Nanobody substitutions against an Actinomycetota cupin domain protein

The target was a cupin domain-containing protein from Actinomycetota.

Target sequence: MERWHLPSIEANGKREPRVLFSRPGCRAVLIDLNAGDELGAHRLHEHAVVEVVSGRLGLGVDGHDVECDAGTLLTFTPGETRSVRALEASRLLLLLAPWPGEGHFRDGEDADPKRMPANAAAPPLAP

Starting nanobody, numbered sequentially rather than by an antibody scheme: DVQLVESGGGLVQPGGSLRLSCAASESIAGILFLAWYRQGPGEQRELVAVIARSLTTVYADSVKGRFTISRDNAKNMVYLLMSNLRPEDTAVYYCNRSKDGPWGQGTQVTVSS

All structures and outcomes described here came from computed predictions, and none was measured.

The first design carried I31A in CDR1 and was a poorer predicted binder than the starting nanobody, which stayed the template (the best design so far). Ile31 had no consistent contact with the target, yet with alanine the complex could not be modelled reliably. Direct contacts did not explain the loss.

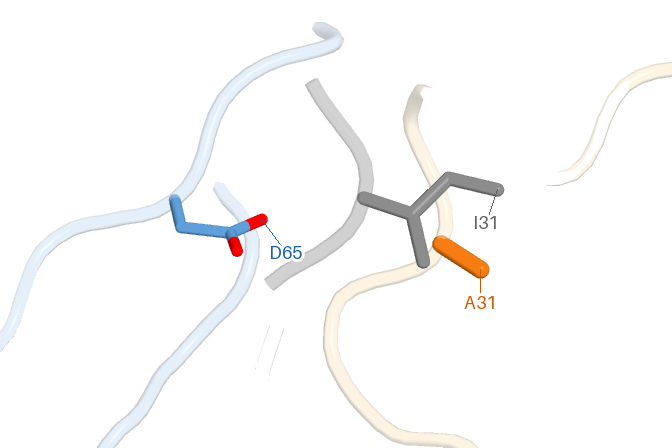
I31A is shown near target Asp65, with the old side chain in gray, the new one in orange and the target in blue. Only one of the repeated predictions is pictured each time, with dashes for its possible hydrogen bonds; only those that persist from model to model count as bonds in the text.

With S98L in CDR3, predicted affinity fell sharply. Ser98 had only grazed target Glu38 and Arg85, and the leucine variant had no dependable placement. A larger, nonpolar side chain may have fitted badly beside these charged residues.

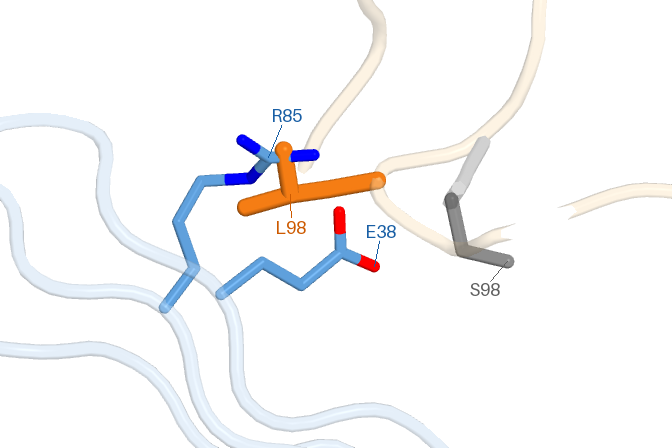
S98L is laid onto the template's pose beside target Glu38 and Arg85.

F33K in CDR1 was predicted to weaken binding greatly. Phe33 had rested against target Gly58, Arg85 and Leu87, whereas the lysine design found no clear binding position. Lysine probably failed to replace the ring's broad packing surface, and it would also have brought positive charge toward Arg85.

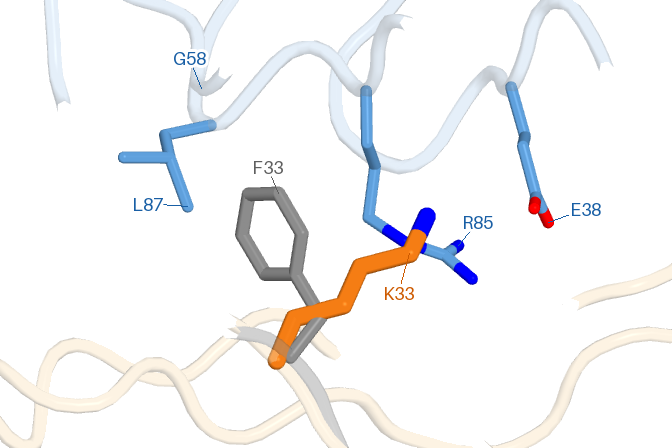
F33K is overlaid on the template's pose with target Glu38, Gly58, Arg85 and Leu87.

The F33D+V50I design was expected to be a much weaker binder. It exchanged the same ring for a short acid and enlarged CDR2 Val50, which had also leaned on target Arg85. No reliable complex emerged. Loss of the ring was a plausible cause, given F33K, but the two substitutions were not separated.

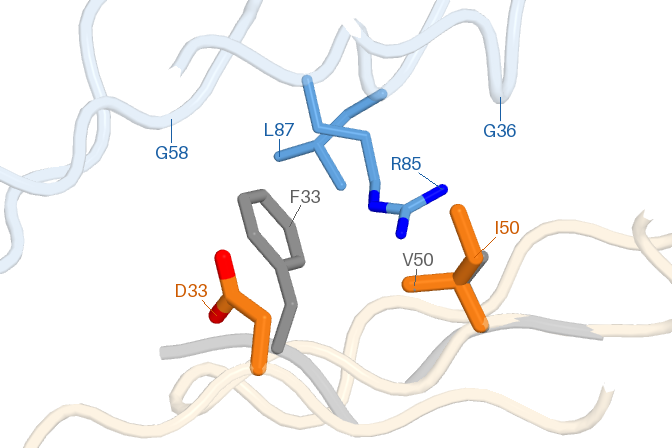
F33D+V50I is laid onto the template's pose among target Gly36, Gly58, Arg85 and Leu87.

Predicted affinity changed as follows for S54H+K99H, in CDR2 and CDR3: it rose, and this design became the template. Ser54 had hydrogen-bonded to target Glu67, while His54 bonded to and lay against target Asp65. His99 kept the packing and main-chain hydrogen bond that Lys99 had made with target Glu38, but traded a bond to that residue's backbone for one to its side chain.

Nearby contacts shifted too. Binder Leu32 moved from target Gly58 to Leu59, Phe33 left target Leu87 and reached Ser83 and Val84, and framework Tyr37 lost its hydrogen bond to target Glu38. This comparison alone could not assign the gain to either histidine.

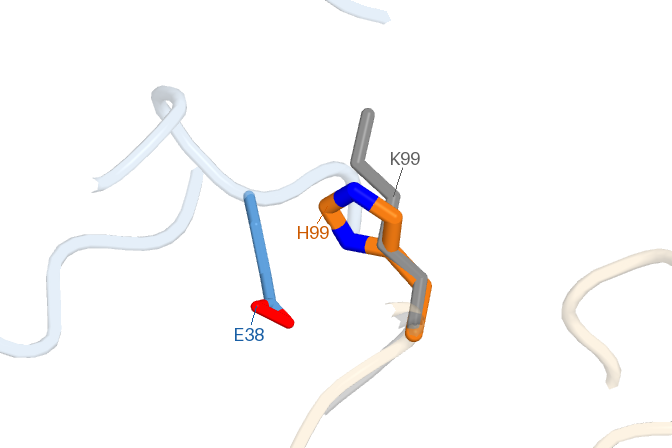
K99H is shown beside target Glu38, with the old binder laid onto the new pose.

H99K restored the lysine while keeping His54, and gave a far poorer predicted binder. Lys99 retained the main-chain bond and packing with target Glu38 but lacked the histidine's side-chain hydrogen bond. His99 therefore mattered in this template, perhaps through that bond, or because a mostly neutral side chain suited the site better than a positive one.

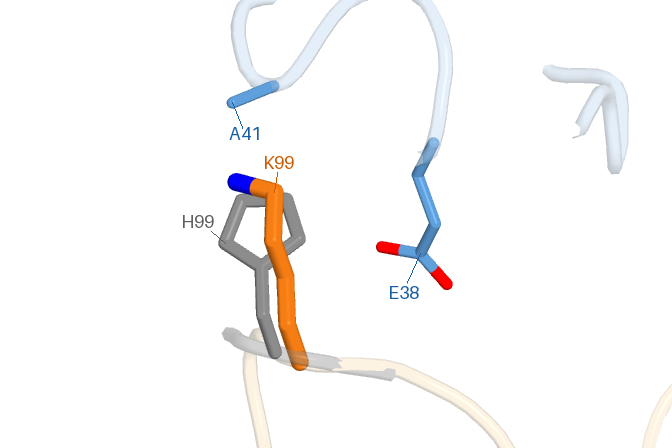
H99K is shown with target Glu38 and Ala41.

S98N+H99W was predicted to weaken binding severely. In the template, Ser98 and His99 both hydrogen-bonded to target Glu38, and after the substitutions the binder's position was uncertain. Enlarging two neighbouring residues may have crowded this polar contact, although either could have been responsible.

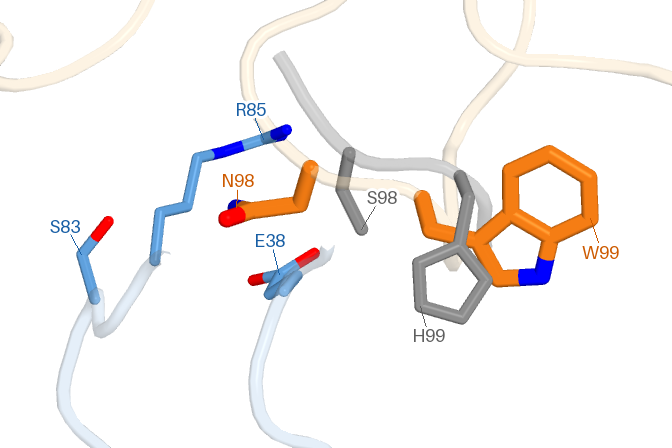
S98N+H99W is shown with target Glu38, Ser83 and Arg85.

For V50A+R97L, predicted affinity fell steeply. Val50 had covered target Gly36 and Arg85, and CDR3 Arg97 had made a main-chain hydrogen bond to Arg85. The variant gave no trustworthy arrangement. Alanine could have left a gap in the packing, and leucine, though it has the same backbone groups as arginine, could have changed the loop's shape. Their separate effects remained unknown.

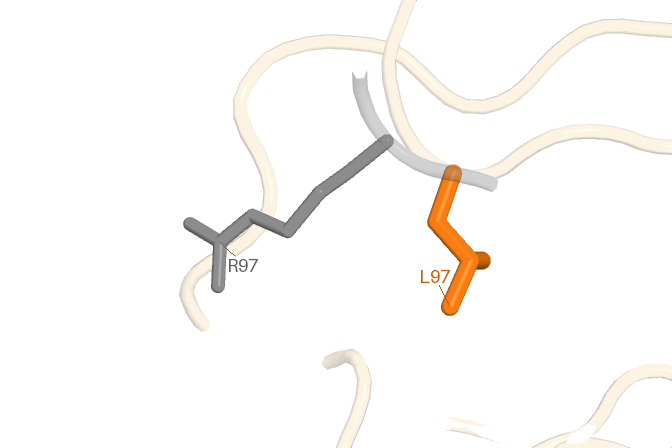
R97L is shown with no target residue close enough to be drawn.

V58S in CDR2 produced a much poorer predicted binder. The binder's Val58 had sat on a patch formed by target Ala35, Gly36 and Leu87, and with serine the interface was no longer well defined. This largely nonpolar patch probably favored valine's branched hydrocarbon over a small hydroxyl group that prefers water.

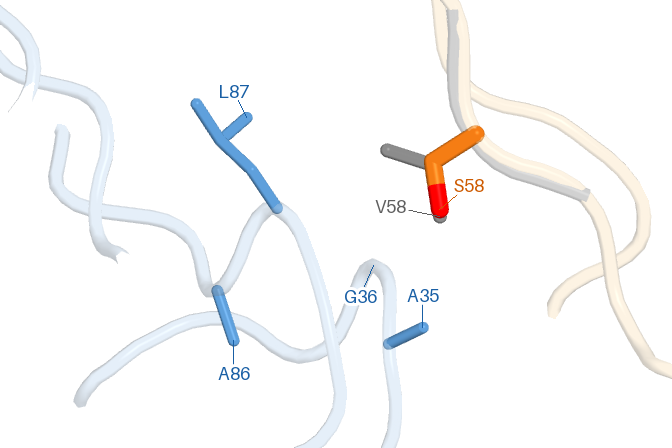
V58S is overlaid on the template's pose near target Ala35, Gly36, Ala86 and Leu87.

The design with V58T+H99R was expected to be a far weaker binder, and it could not be placed with confidence. Threonine kept valine's shape but offered a hydroxyl to the nonpolar patch. Arginine replaced the histidine bonded to target Glu38 with a long, positive side chain. Either change might have accounted for the result.

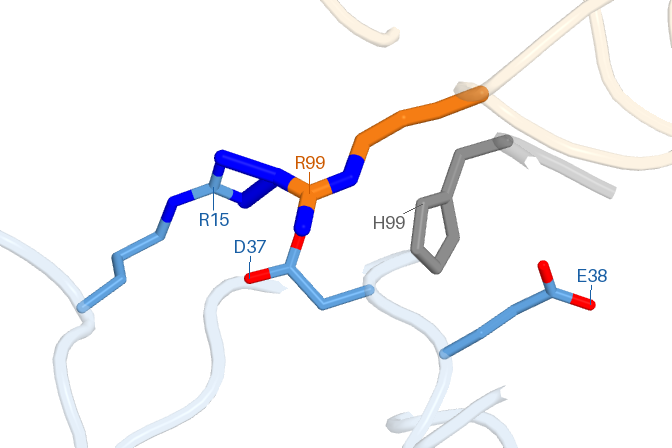
H99R is shown with target Arg15, Asp37 and Glu38.

T56S+V58T, both in CDR2, brought a large fall in predicted affinity. Thr56 had hydrogen-bonded to target Glu67 and, like Val58, touched target Leu87. The new contacts could not be established. Every design with a polar residue at binder position 58 had fared badly, which suggested a need for nonpolar packing, though threonine was never tested there alone.

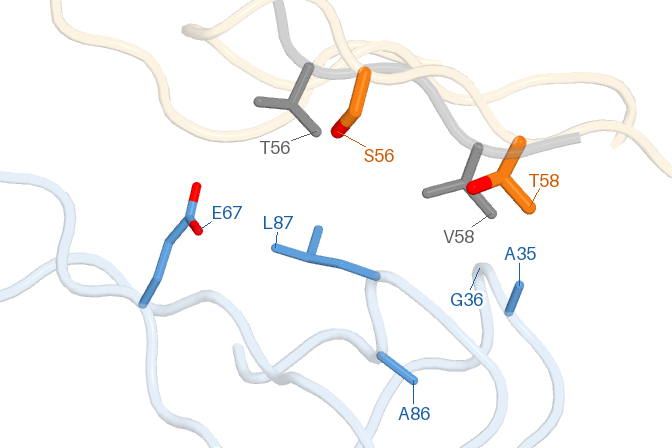
T56S+V58T is shown with target Ala35, Gly36, Glu67, Ala86 and Leu87.

H99E was predicted to strengthen binding and was carried forward in the template. Glu99 kept the main-chain bond to target Glu38, gave up the histidine's side-chain bond, and formed a salt bridge with target Arg15. That attraction apparently outweighed the closeness of the negatively charged target Asp37 and Glu38. Arg15 also offered a reading of the whole series at this position, in which glutamate did better than histidine and histidine better than lysine.

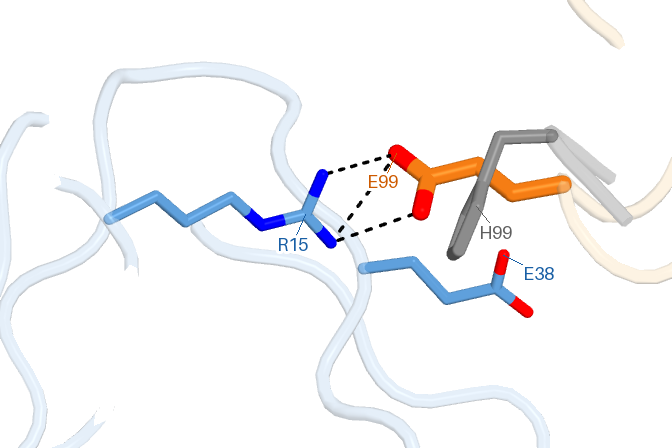
H99E is shown with target Arg15 and Glu38.

R53K in CDR2 made the new template a poorer predicted binder. Arg53 had formed a salt bridge with target Asp65. Lys53 still lay against Asp65 but hydrogen-bonded to the backbone of target Gly63 instead. Keeping the positive charge was not enough, possibly because arginine's flat guanidinium group pairs better with a carboxylate.

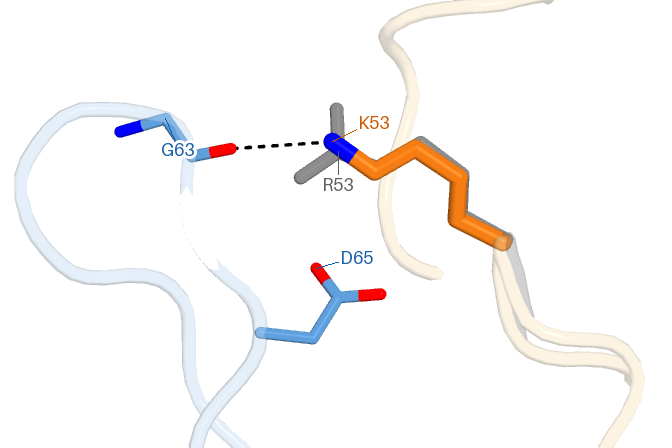
R53K is shown with target Gly63 and Asp65.

With T56G, predicted affinity rose, and the substitution joined the template. By this stage Thr56 only brushed target Glu67, and Gly56 made no lasting contact. The gains appeared next door, where His54 formed a main-chain hydrogen bond to target Asp65 and Leu55 settled against target Gly58 and Asp65. Glycine's small size and backbone freedom probably let CDR2 fit the target's strands more closely.

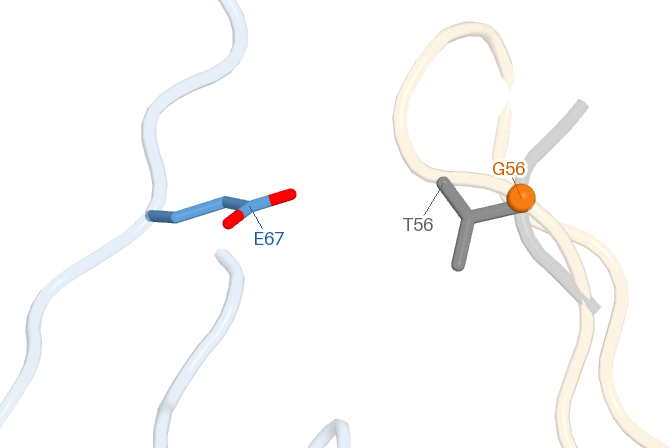
T56G is shown beside target Glu67.

R53K was then made on the Gly56 template and was again predicted to weaken binding. This time Lys53 kept the salt bridge to target Asp65 and also rested against it. A missing bridge therefore could not explain both results, and arginine's shape or wider hydrogen-bonding reach seemed the likelier advantage.

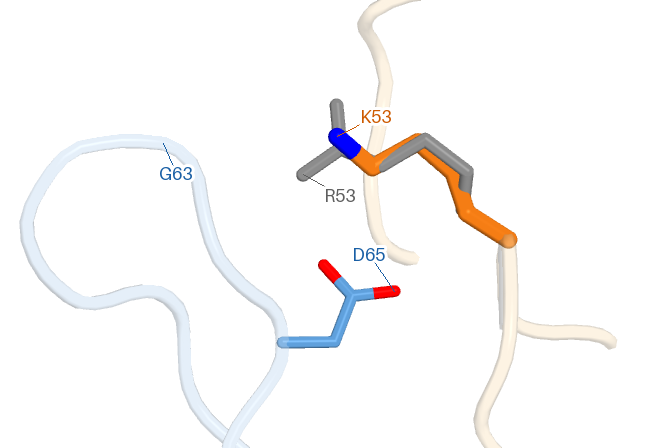
R53K is shown on the Gly56 template with target Gly63 and Asp65.

The L55G design was expected to be a weaker binder. Leu55 in CDR2 had spread across target Gly58, Asp65, Val66, Glu67 and Leu87, and glycine held none of these contacts. Binder Phe33 shifted from target Val84 to Leu87, and His54 bonded to Asp65 through its side chain instead of its main chain. Unlike at position 56, glycine here removed a well-packed side chain, which probably caused the loss.

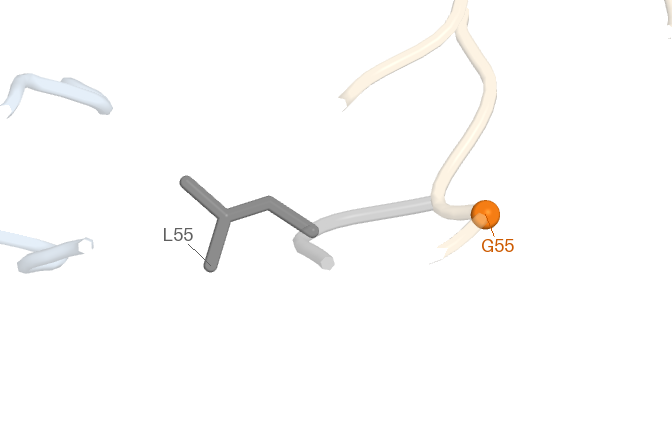
L55G is shown with the old binder laid onto the new pose and no target residue near enough to draw.

D100S in CDR3 left predicted affinity about the same, so the template kept Asp100. The aspartate had hydrogen-bonded to target His42, whereas serine only skimmed target Ala41. That bond seemed to add little, as can happen when water is an equally good partner.

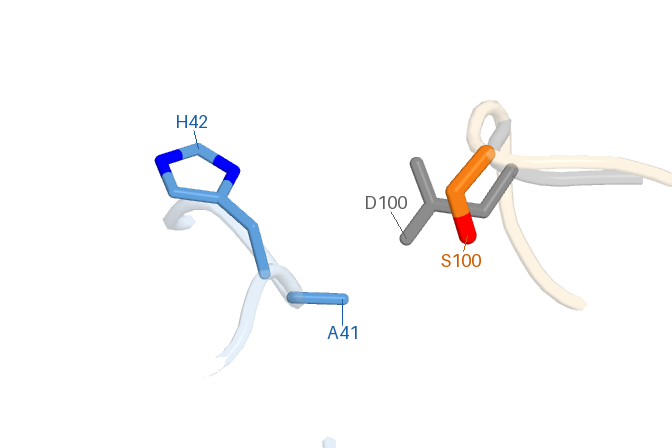
D100S is shown with target Ala41 and His42.

F33Q was predicted to weaken binding greatly. Phe33 now lay against target Gly58, Ser83, Val84 and Arg85, and the glutamine design had no convincing binding position. Since neutral glutamine did badly as well as lysine, the likely common cause was loss of the large nonpolar ring rather than charge alone.

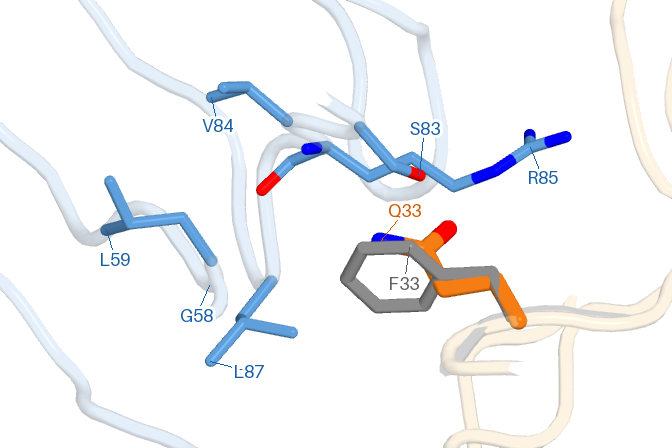
F33Q is laid onto the template's pose among target Gly58, Leu59, Ser83, Val84, Arg85 and Leu87.

The best design overall carried S54H+T56G+K99E relative to the start. It was expected to be a far stronger binder than the starting nanobody, and its interface was modelled with confidence.

Final sequence: DVQLVESGGGLVQPGGSLRLSCAASESIAGILFLAWYRQGPGEQRELVAVIARHLGTVYADSVKGRFTISRDNAKNMVYLLMSNLRPEDTAVYYCNRSEDGPWGQGTQVTVSS

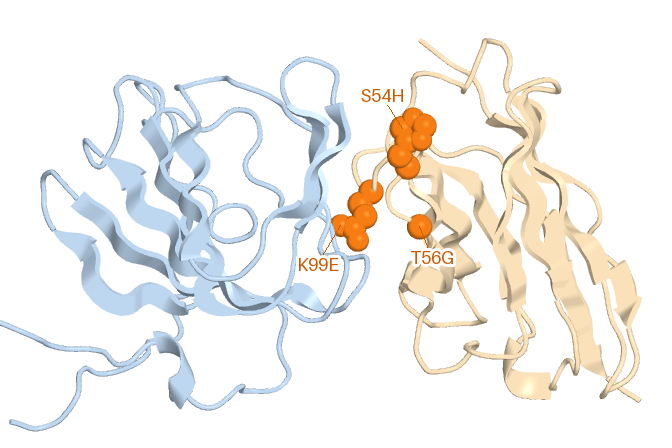
The whole final complex is shown with the target in pale blue, the binder in pale orange and the side chains that differ from the start as orange spheres.

The predictions favored a binder with nonpolar packing at several positions: Phe33 against target Gly58 and Ser83 to Arg85, Val58 on target Ala35, Gly36 and Leu87, and Leu55 across the target strand from Asp65 to Glu67. Glycine at binder position 56 appeared to help that leucine settle. Binder Leu32, Tyr37, Leu47, Val50, His54 and Arg97 also touched the target, but their individual contributions were not isolated.

Around this packing, the predictions favored arginine at binder position 53 for target Asp65, glutamate at 99 for target Arg15, and a small polar serine at 98 beside target Glu38, while position 100 accepted either aspartate or serine. They disfavored polar or charged replacements for Phe33, polar ones for Val58, bulk at 98, lysine at 53 or 99, and trimming Leu55 or Ile31.